# Mutating a helical minibinder against a DUF503 protein

The target, a DUF503 domain-containing protein from Actinomycetota: MLAALVTVELHVPGASSLKERRGPVRSLVRRLRNDLDVSVAELGDQDLWQRATLGVAIAASSEVGARKVAQSVEKICAGDPRVEVIGFSVEIVQTES

The starting binder, 84 residues long: MSEELREVLEAIKRLVRKGLGSSSRGPRALYIMAAAYMLAKVLEGPGREEMEEILDEMAENPELARRYGRRILEVVREVEEEDR

Here is the predicted structure of the unmutated complex.
Amino acid sequence: MLAALVTVELHVPGASSLKERRGPVRSLVRRLRNDLDVSVAELGDQDLWQRATLGVAIAASSEVGARKVAQSVEKICAGDPRVEVIGFSVEIVQTES
Amino acid sequence: MSEELREVLEAIKRLVRKGLGSSSRGPRALYIMAAAYMLAKVLEGPGREEMEEILDEMAENPELARRYGRRILEVVREVEEEDR
Repeated sequence: MLAALVTVELHVPGASSLKERRGPVRSLVRRLRNDLDVSVAELGDQDLWQRATLGVAIAASSEVGARKVAQSVEKICAGDPRVEVIGFSVEIVQTES
Repeated sequence: MSEELREVLEAIKRLVRKGLGSSSRGPRALYIMAAAYMLAKVLEGPGREEMEEILDEMAENPELARRYGRRILEVVREVEEEDR
């Protein structure tokens, strides 16, 4: 078993406040949790009201499996019309040094 | 203890150390989330339930990641001692 750490940076173009950003972002977080076997949180280190950063933790039996789930994360986010993916990164945590 | 479990526990410790060493709140929380999630996948009973609660709490309170990271290390140590 290994972990993949996914960071998704989002732009929420319709938001005019941090409060208005919250609805679309929370909906996306719920969808990711419901559709995938992952842990998801909004990381909260963005000061810009139209920007959000999601952290996704994946536990998988193989690197191929982990990367497949990470691709699904990107696809779900990119398919949501209320947000725009502006950054996406994956880090694989090896079980051996 | 099994070789697979040992490898997972070492990966968990590496994740927590990376998180605790991070100067940024976001990366710190992400590393600690991953550690808790991996540990939840290998534990059963009360230990698994505790990791799941930590994940739920971190989703709402990512700023508490350092506290949770230290707790994760304590749980890993307990697992290593019990499996000898």

The site was mostly a face of the target's β-strands, including Leu5, Ser39 to Ala41, Gly55 to Ala59, Glu91 and Val93. The binder's second helix lay across it, while the first helix ran alongside the target's chain ends. All structures and binding outcomes here were computed, and none was measured in the lab.

A script chose the mutations, building each candidate on the best design so far, called the parent.

## A34I

Ala34, in the binder's second helix, rested on the target's Leu5. With isoleucine there, the candidate fell far behind in the prediction, and no reliable bound structure emerged. A branched side chain probably could not fit where the helix lay so close to the sheet.

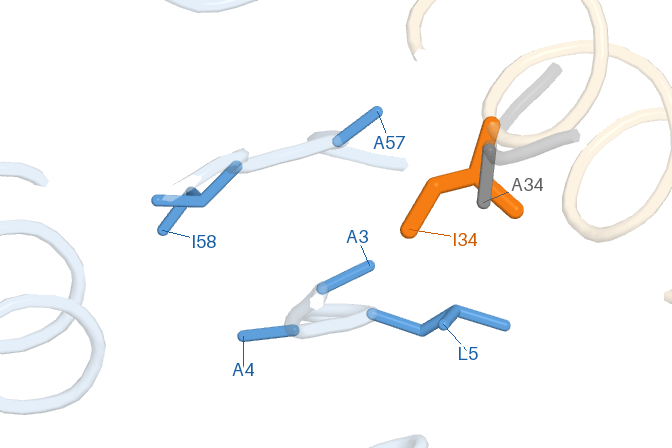
A34I near the target's Leu5 and Ala57, with the old side chain gray, the new one orange and target residues blue. Throughout, dashed lines are the polar contacts of just the one model drawn; the text follows the consensus of the predictions, so the two can differ.

## L30H

The binder's Leu30 packed against the target's Leu5, Gly55 and Val56. Histidine was predicted to bind more tightly, and this candidate became the parent. The ring touched Leu5, Val6, Leu43 and Gly55 and hydrogen-bonded to the Val56 backbone. It likely helped by combining packing with a polar bond that leucine's side chain cannot make.

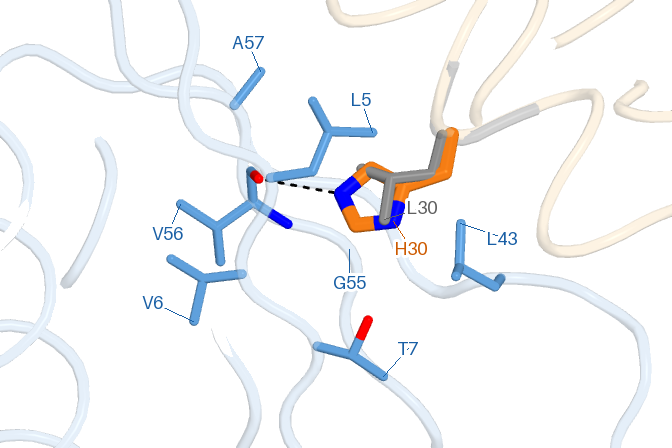
L30H among the target's Leu5, Val6, Leu43, Gly55 and Val56.

## Y37H

Tyr37 of the second helix hydrogen-bonded to the target's Asp37 and the Asp37 and Val38 backbone, and packed on Val38, Ser39, Ala57 and Ala59. The modelled interaction got stronger with histidine, so Y37H was carried forward. His37 kept that packing, added Ile58 and hydrogen-bonded to Ser39 instead. The smaller ring may have sat more comfortably against the strands.

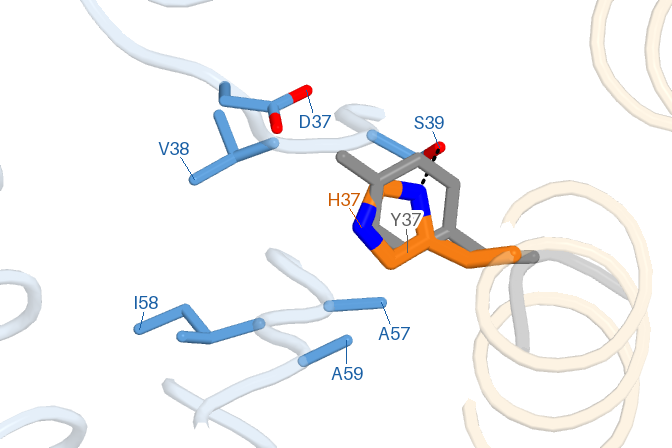
Y37H beside the target's Asp37 to Ser39 and Ala57 to Ala59.

## M33V

Further back along the same helix, Met33 covered the target's Ser39 to Ala41 and Gly55 to Ala57. Valine left predicted binding about the same, and the parent stayed. Val33 only grazed the surface, but the binder's third helix gained contacts, including a salt bridge from Asp56 to the target's Arg33. These may have offset the lost packing.

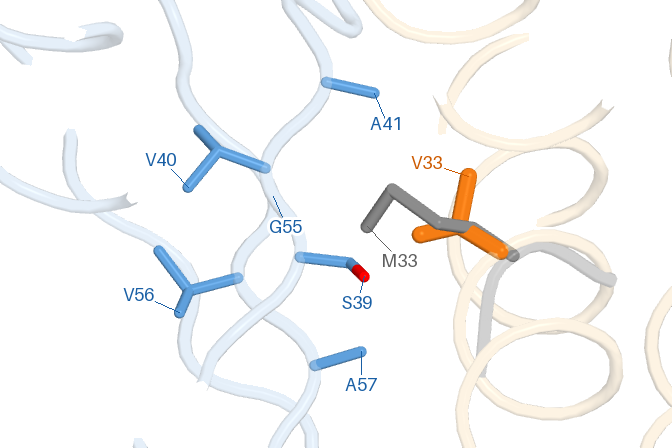
M33V over the target's Ser39 to Ala41 and Gly55 to Ala57.

## Y31K

The binder's Tyr31 packed on the target's Leu5 and Glu91 and hydrogen-bonded to the latter. Lysine was predicted to impair binding. It scarcely reached Leu5 and formed no salt bridge with Glu91, despite their opposite charges. A flexible chain was apparently a poor substitute for the broad ring.

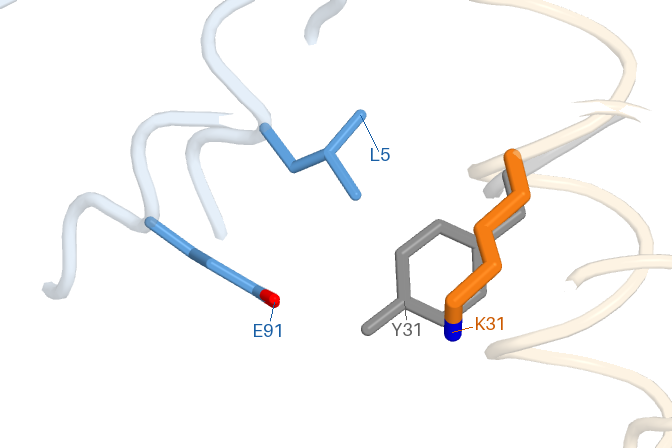
Y31K near the target's Leu5 and Glu91.

## Y31Q and K41R

This candidate replaced Tyr31, the binder's contact with Leu5 and Glu91, along with Lys41, which touched the target's Met1 and formed a salt bridge with Asp37. It was predicted to bind much more weakly. Gln31 only brushed Leu5, whereas Arg41 preserved the lysine's contacts and added Ala59. That makes the missing tyrosine the likelier cause, although the pair was not separated.

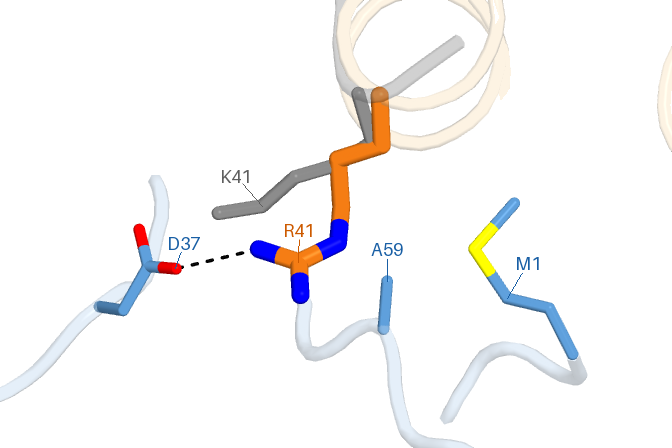
K41R with the target's Met1, Asp37 and Ala59.

## L55Y and A59S

Both positions lay in the binder's third helix, with Leu55 just reaching the target's Ser39 and Ala59 lightly touching Arg33, Val40 and Ala41. The modelled interaction got far weaker. Tyr55 hydrogen-bonded to Ser39 and the Val40 backbone, while Ser59 merely grazed Arg33. Meanwhile, the binder's His30 lost its Leu5 packing and its bond to the Val6 backbone. The pair may have shifted the binder, gaining at the edge at the centre's expense.

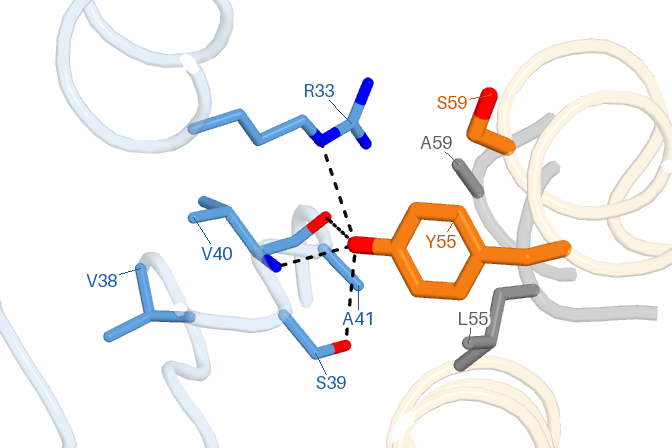
L55Y and A59S near the target's Arg33, Ser39 and Val40.

## H30S

In the parent, His30 packed on the target's Leu5, Val6, Leu43 and Gly55 and hydrogen-bonded to the Val6 and Val56 backbone. Serine came out far behind in the prediction. It lost those bonds and most of the packing, presumably because it was too short to reach, polar though it was.

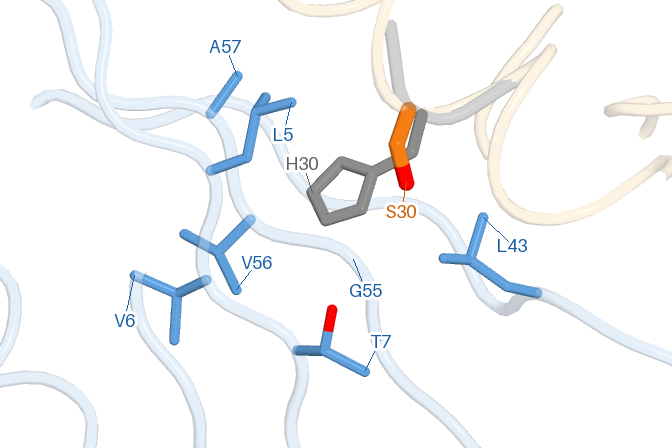
H30S facing the target's Leu5, Leu43 and Gly55.

## H30L

Restoring the binder's original leucine removed the ring that bonded to the target's Val6 and Val56. This candidate was predicted to bind more weakly than the parent. Leu30 still packed on Leu5, Leu43 and Gly55 but made no hydrogen bonds, suggesting that packing was only part of histidine's value.

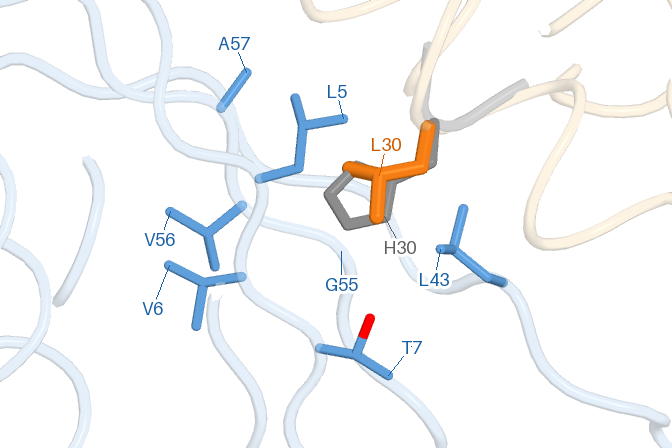
H30L among the target's Leu5, Val6, Leu43, Gly55 and Val56.

## V42I

Val42, in the binder's second helix, made only glancing contact with the target's Met1. Isoleucine made no real difference to predicted binding and was not kept. Its contact was just as faint, so the extra carbon seemed to find nothing to pack against.

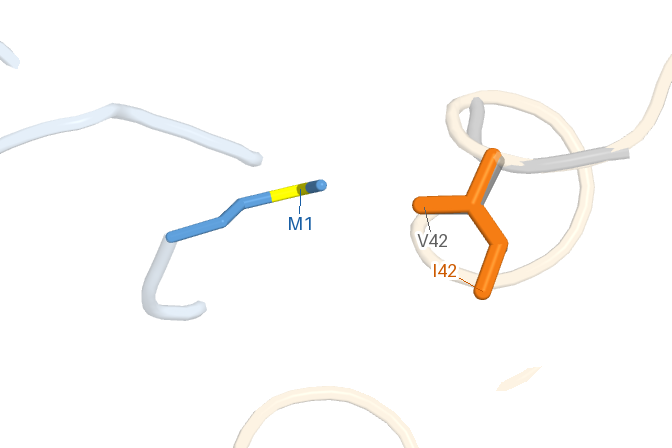
V42I near the target's Met1.

## R14N

From the first helix, Arg14 hydrogen-bonded to the target's Gln94 backbone and lay against Thr95. With asparagine, the candidate came out level with the parent in the prediction and was set aside. Asn14 only skimmed Val93 and Gln94, so the arginine's bond to this terminal loop probably contributed little.

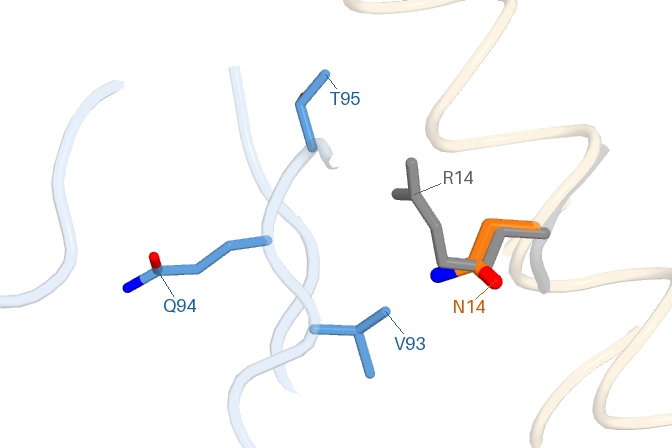
R14N beside the target's Val93, Gln94 and Thr95.

## A34Q

The binder's Ala34, still resting on the target's Leu5, was changed to glutamine. This was predicted to impair binding severely, and the model found no dependable way to dock the binder. A flexible polar residue had now fared like a branched hydrophobic one, pointing to lack of room as the problem.

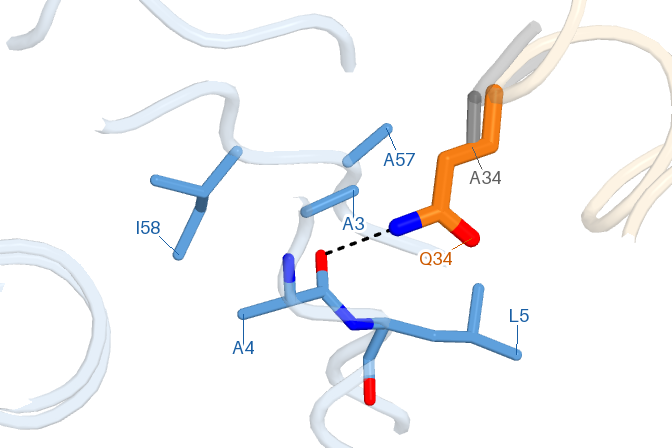
A34Q near the target's Ala3, Leu5 and Ala57.

## H30M and Y31R

These mutations replaced the binder's neighbouring rings: His30, bonded to the target's Val6 and Val56 backbone, and Tyr31, which touched Leu5 and Glu91. The modelled interaction got weaker. Met30 retained the packing without the hydrogen bonds, while Arg31 packed on Leu5 and formed a salt bridge with Glu91. The new charge pair apparently did not cover the losses, though either mutation could have been responsible.

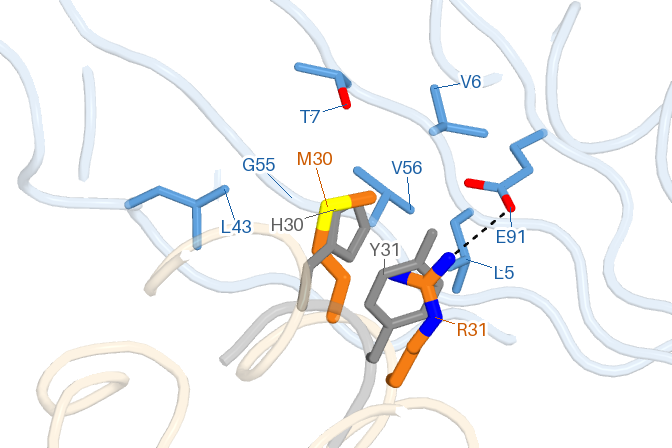
H30M and Y31R with the target's Leu5, Val6, Val56 and Glu91.

## H30Y

Here tyrosine took the place of the binder's His30, between the target's Leu5, Leu43 and Gly55. Predicted binding fell sharply, with no trustworthy bound arrangement. Tyrosine also offers a ring and a polar group, but it was probably too long for this space.

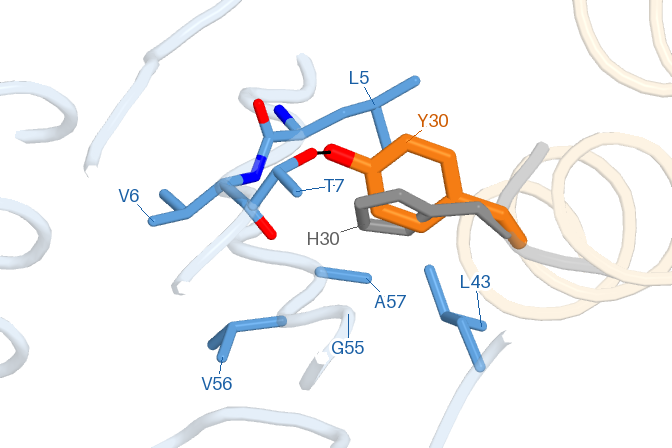
H30Y near the target's Leu5, Leu43, Gly55 and Val56.

## R25Q

Arg25, early in the binder's second helix, only brushed the target's Asp45. The modelled interaction was essentially unchanged with glutamine, and the parent remained. Gln25 made no lasting contact, suggesting that the positive charge had been doing little here.

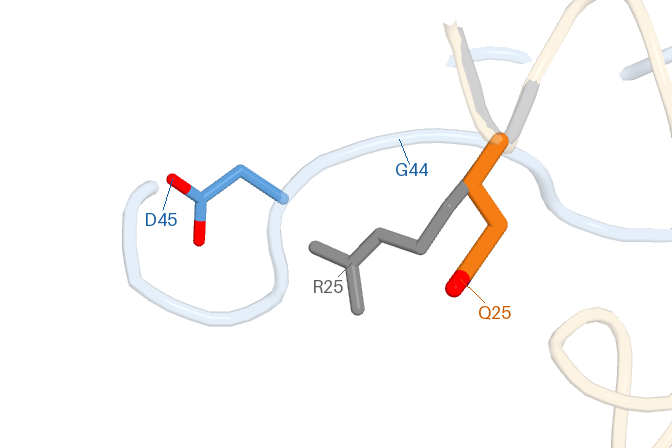
R25Q near the target's Gly44 and Asp45.

## A11L and M33L

Ala11, in the binder's first helix, hardly touched the target's Thr95, while Met33 spanned Ser39 to Ala41 and Gly55 to Ala57. Together the mutations were predicted to improve binding, making this the new parent. Leu11 packed on the target's Leu2, Val93 and Gln94, and the binder's Leu15 and Lys18 gained contacts with Ala3 and Val93, respectively. Leu33 held Ser39 to Ala41 and Ala57. Fuller hydrophobic packing along the first helix is a plausible explanation, but neither mutation was tested alone.

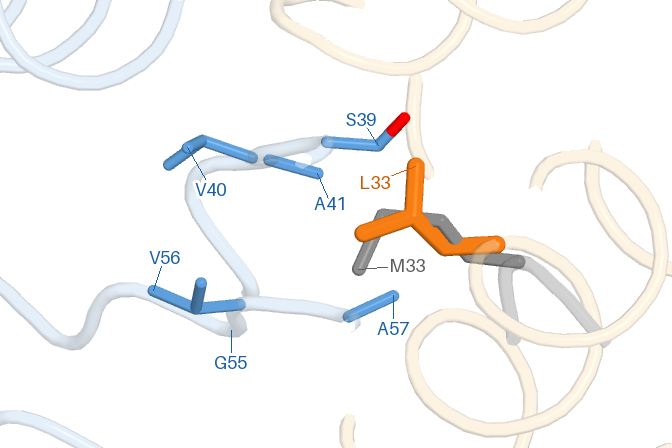
M33L over the target's Ser39 to Ala41 and Ala57.

## G26L and L33F

In the second helix, Gly26 lightly touched the target's Leu43, and Leu33 covered Ser39 to Ala41 and Ala57. The pair was predicted to bind about as tightly as the parent and was not adopted. Leu26 reached Leu43, Gly44 and Thr53, and Phe33 traded Ala57 for Leu43. Losses elsewhere may have cancelled the added packing, among them the bond from the binder's His30 to the target's Val6 backbone.

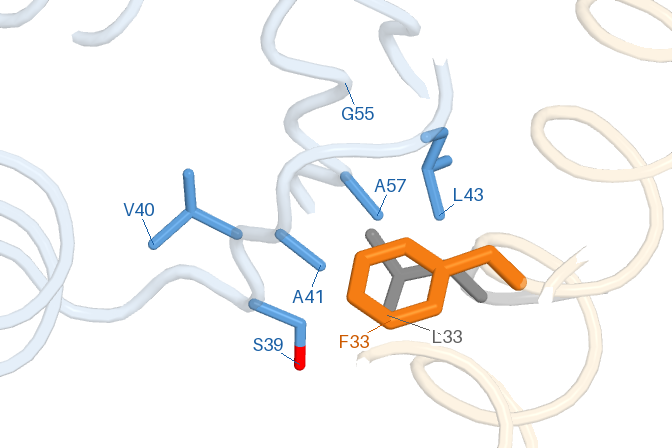
L33F near the target's Ser39 to Ala41, Leu43 and Ala57.

## The final design

The best design carried A11L, L30H, M33L and Y37H: MSEELREVLELIKRLVRKGLGSSSRGPRAHYILAAAHMLAKVLEGPGREEMEEILDEMAENPELARRYGRRILEVVREVEEEDR

It was predicted to bind far more tightly than the starting binder, with a confidently modelled interface.

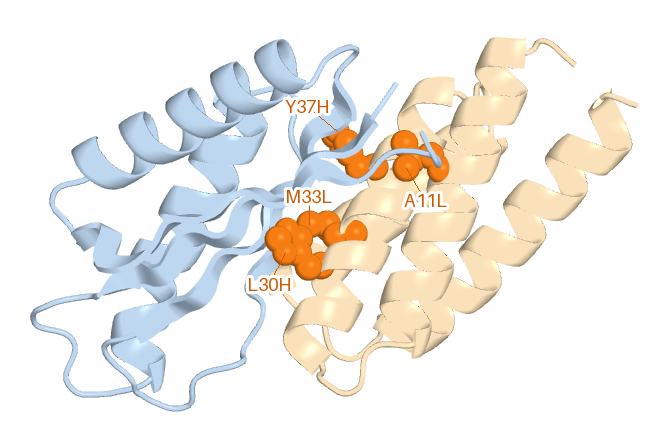
The final complex, with the target pale blue, the binder pale orange and the mutated side chains as orange spheres.

## What this target wants

The predictions favor a helix lying close against the target's sheet, held by binder positions 30, 31, 34 and 37. Position 30 did best with histidine, which packed while bonding to the target's Val6 and Val56 backbone. Position 31 favored tyrosine against Leu5 and Glu91, and position 34 a side chain as small as alanine. At 37, histidine bonded to the target's Ser39 and was preferred over tyrosine.

Around that core, the predictions favor leucine at binder position 11, facing the target's Leu2 and Val93, at least when paired with leucine at 33. Position 33 accepted several hydrophobic side chains, and the mutations tried at 14, 25 and 42 mattered little.

They argue against adding bulk at 34, putting a tiny, oversized or purely hydrophobic residue at 30, and trading the ring at 31 for a flexible polar chain. New contacts at the rim are unlikely to help if they disturb these central ones.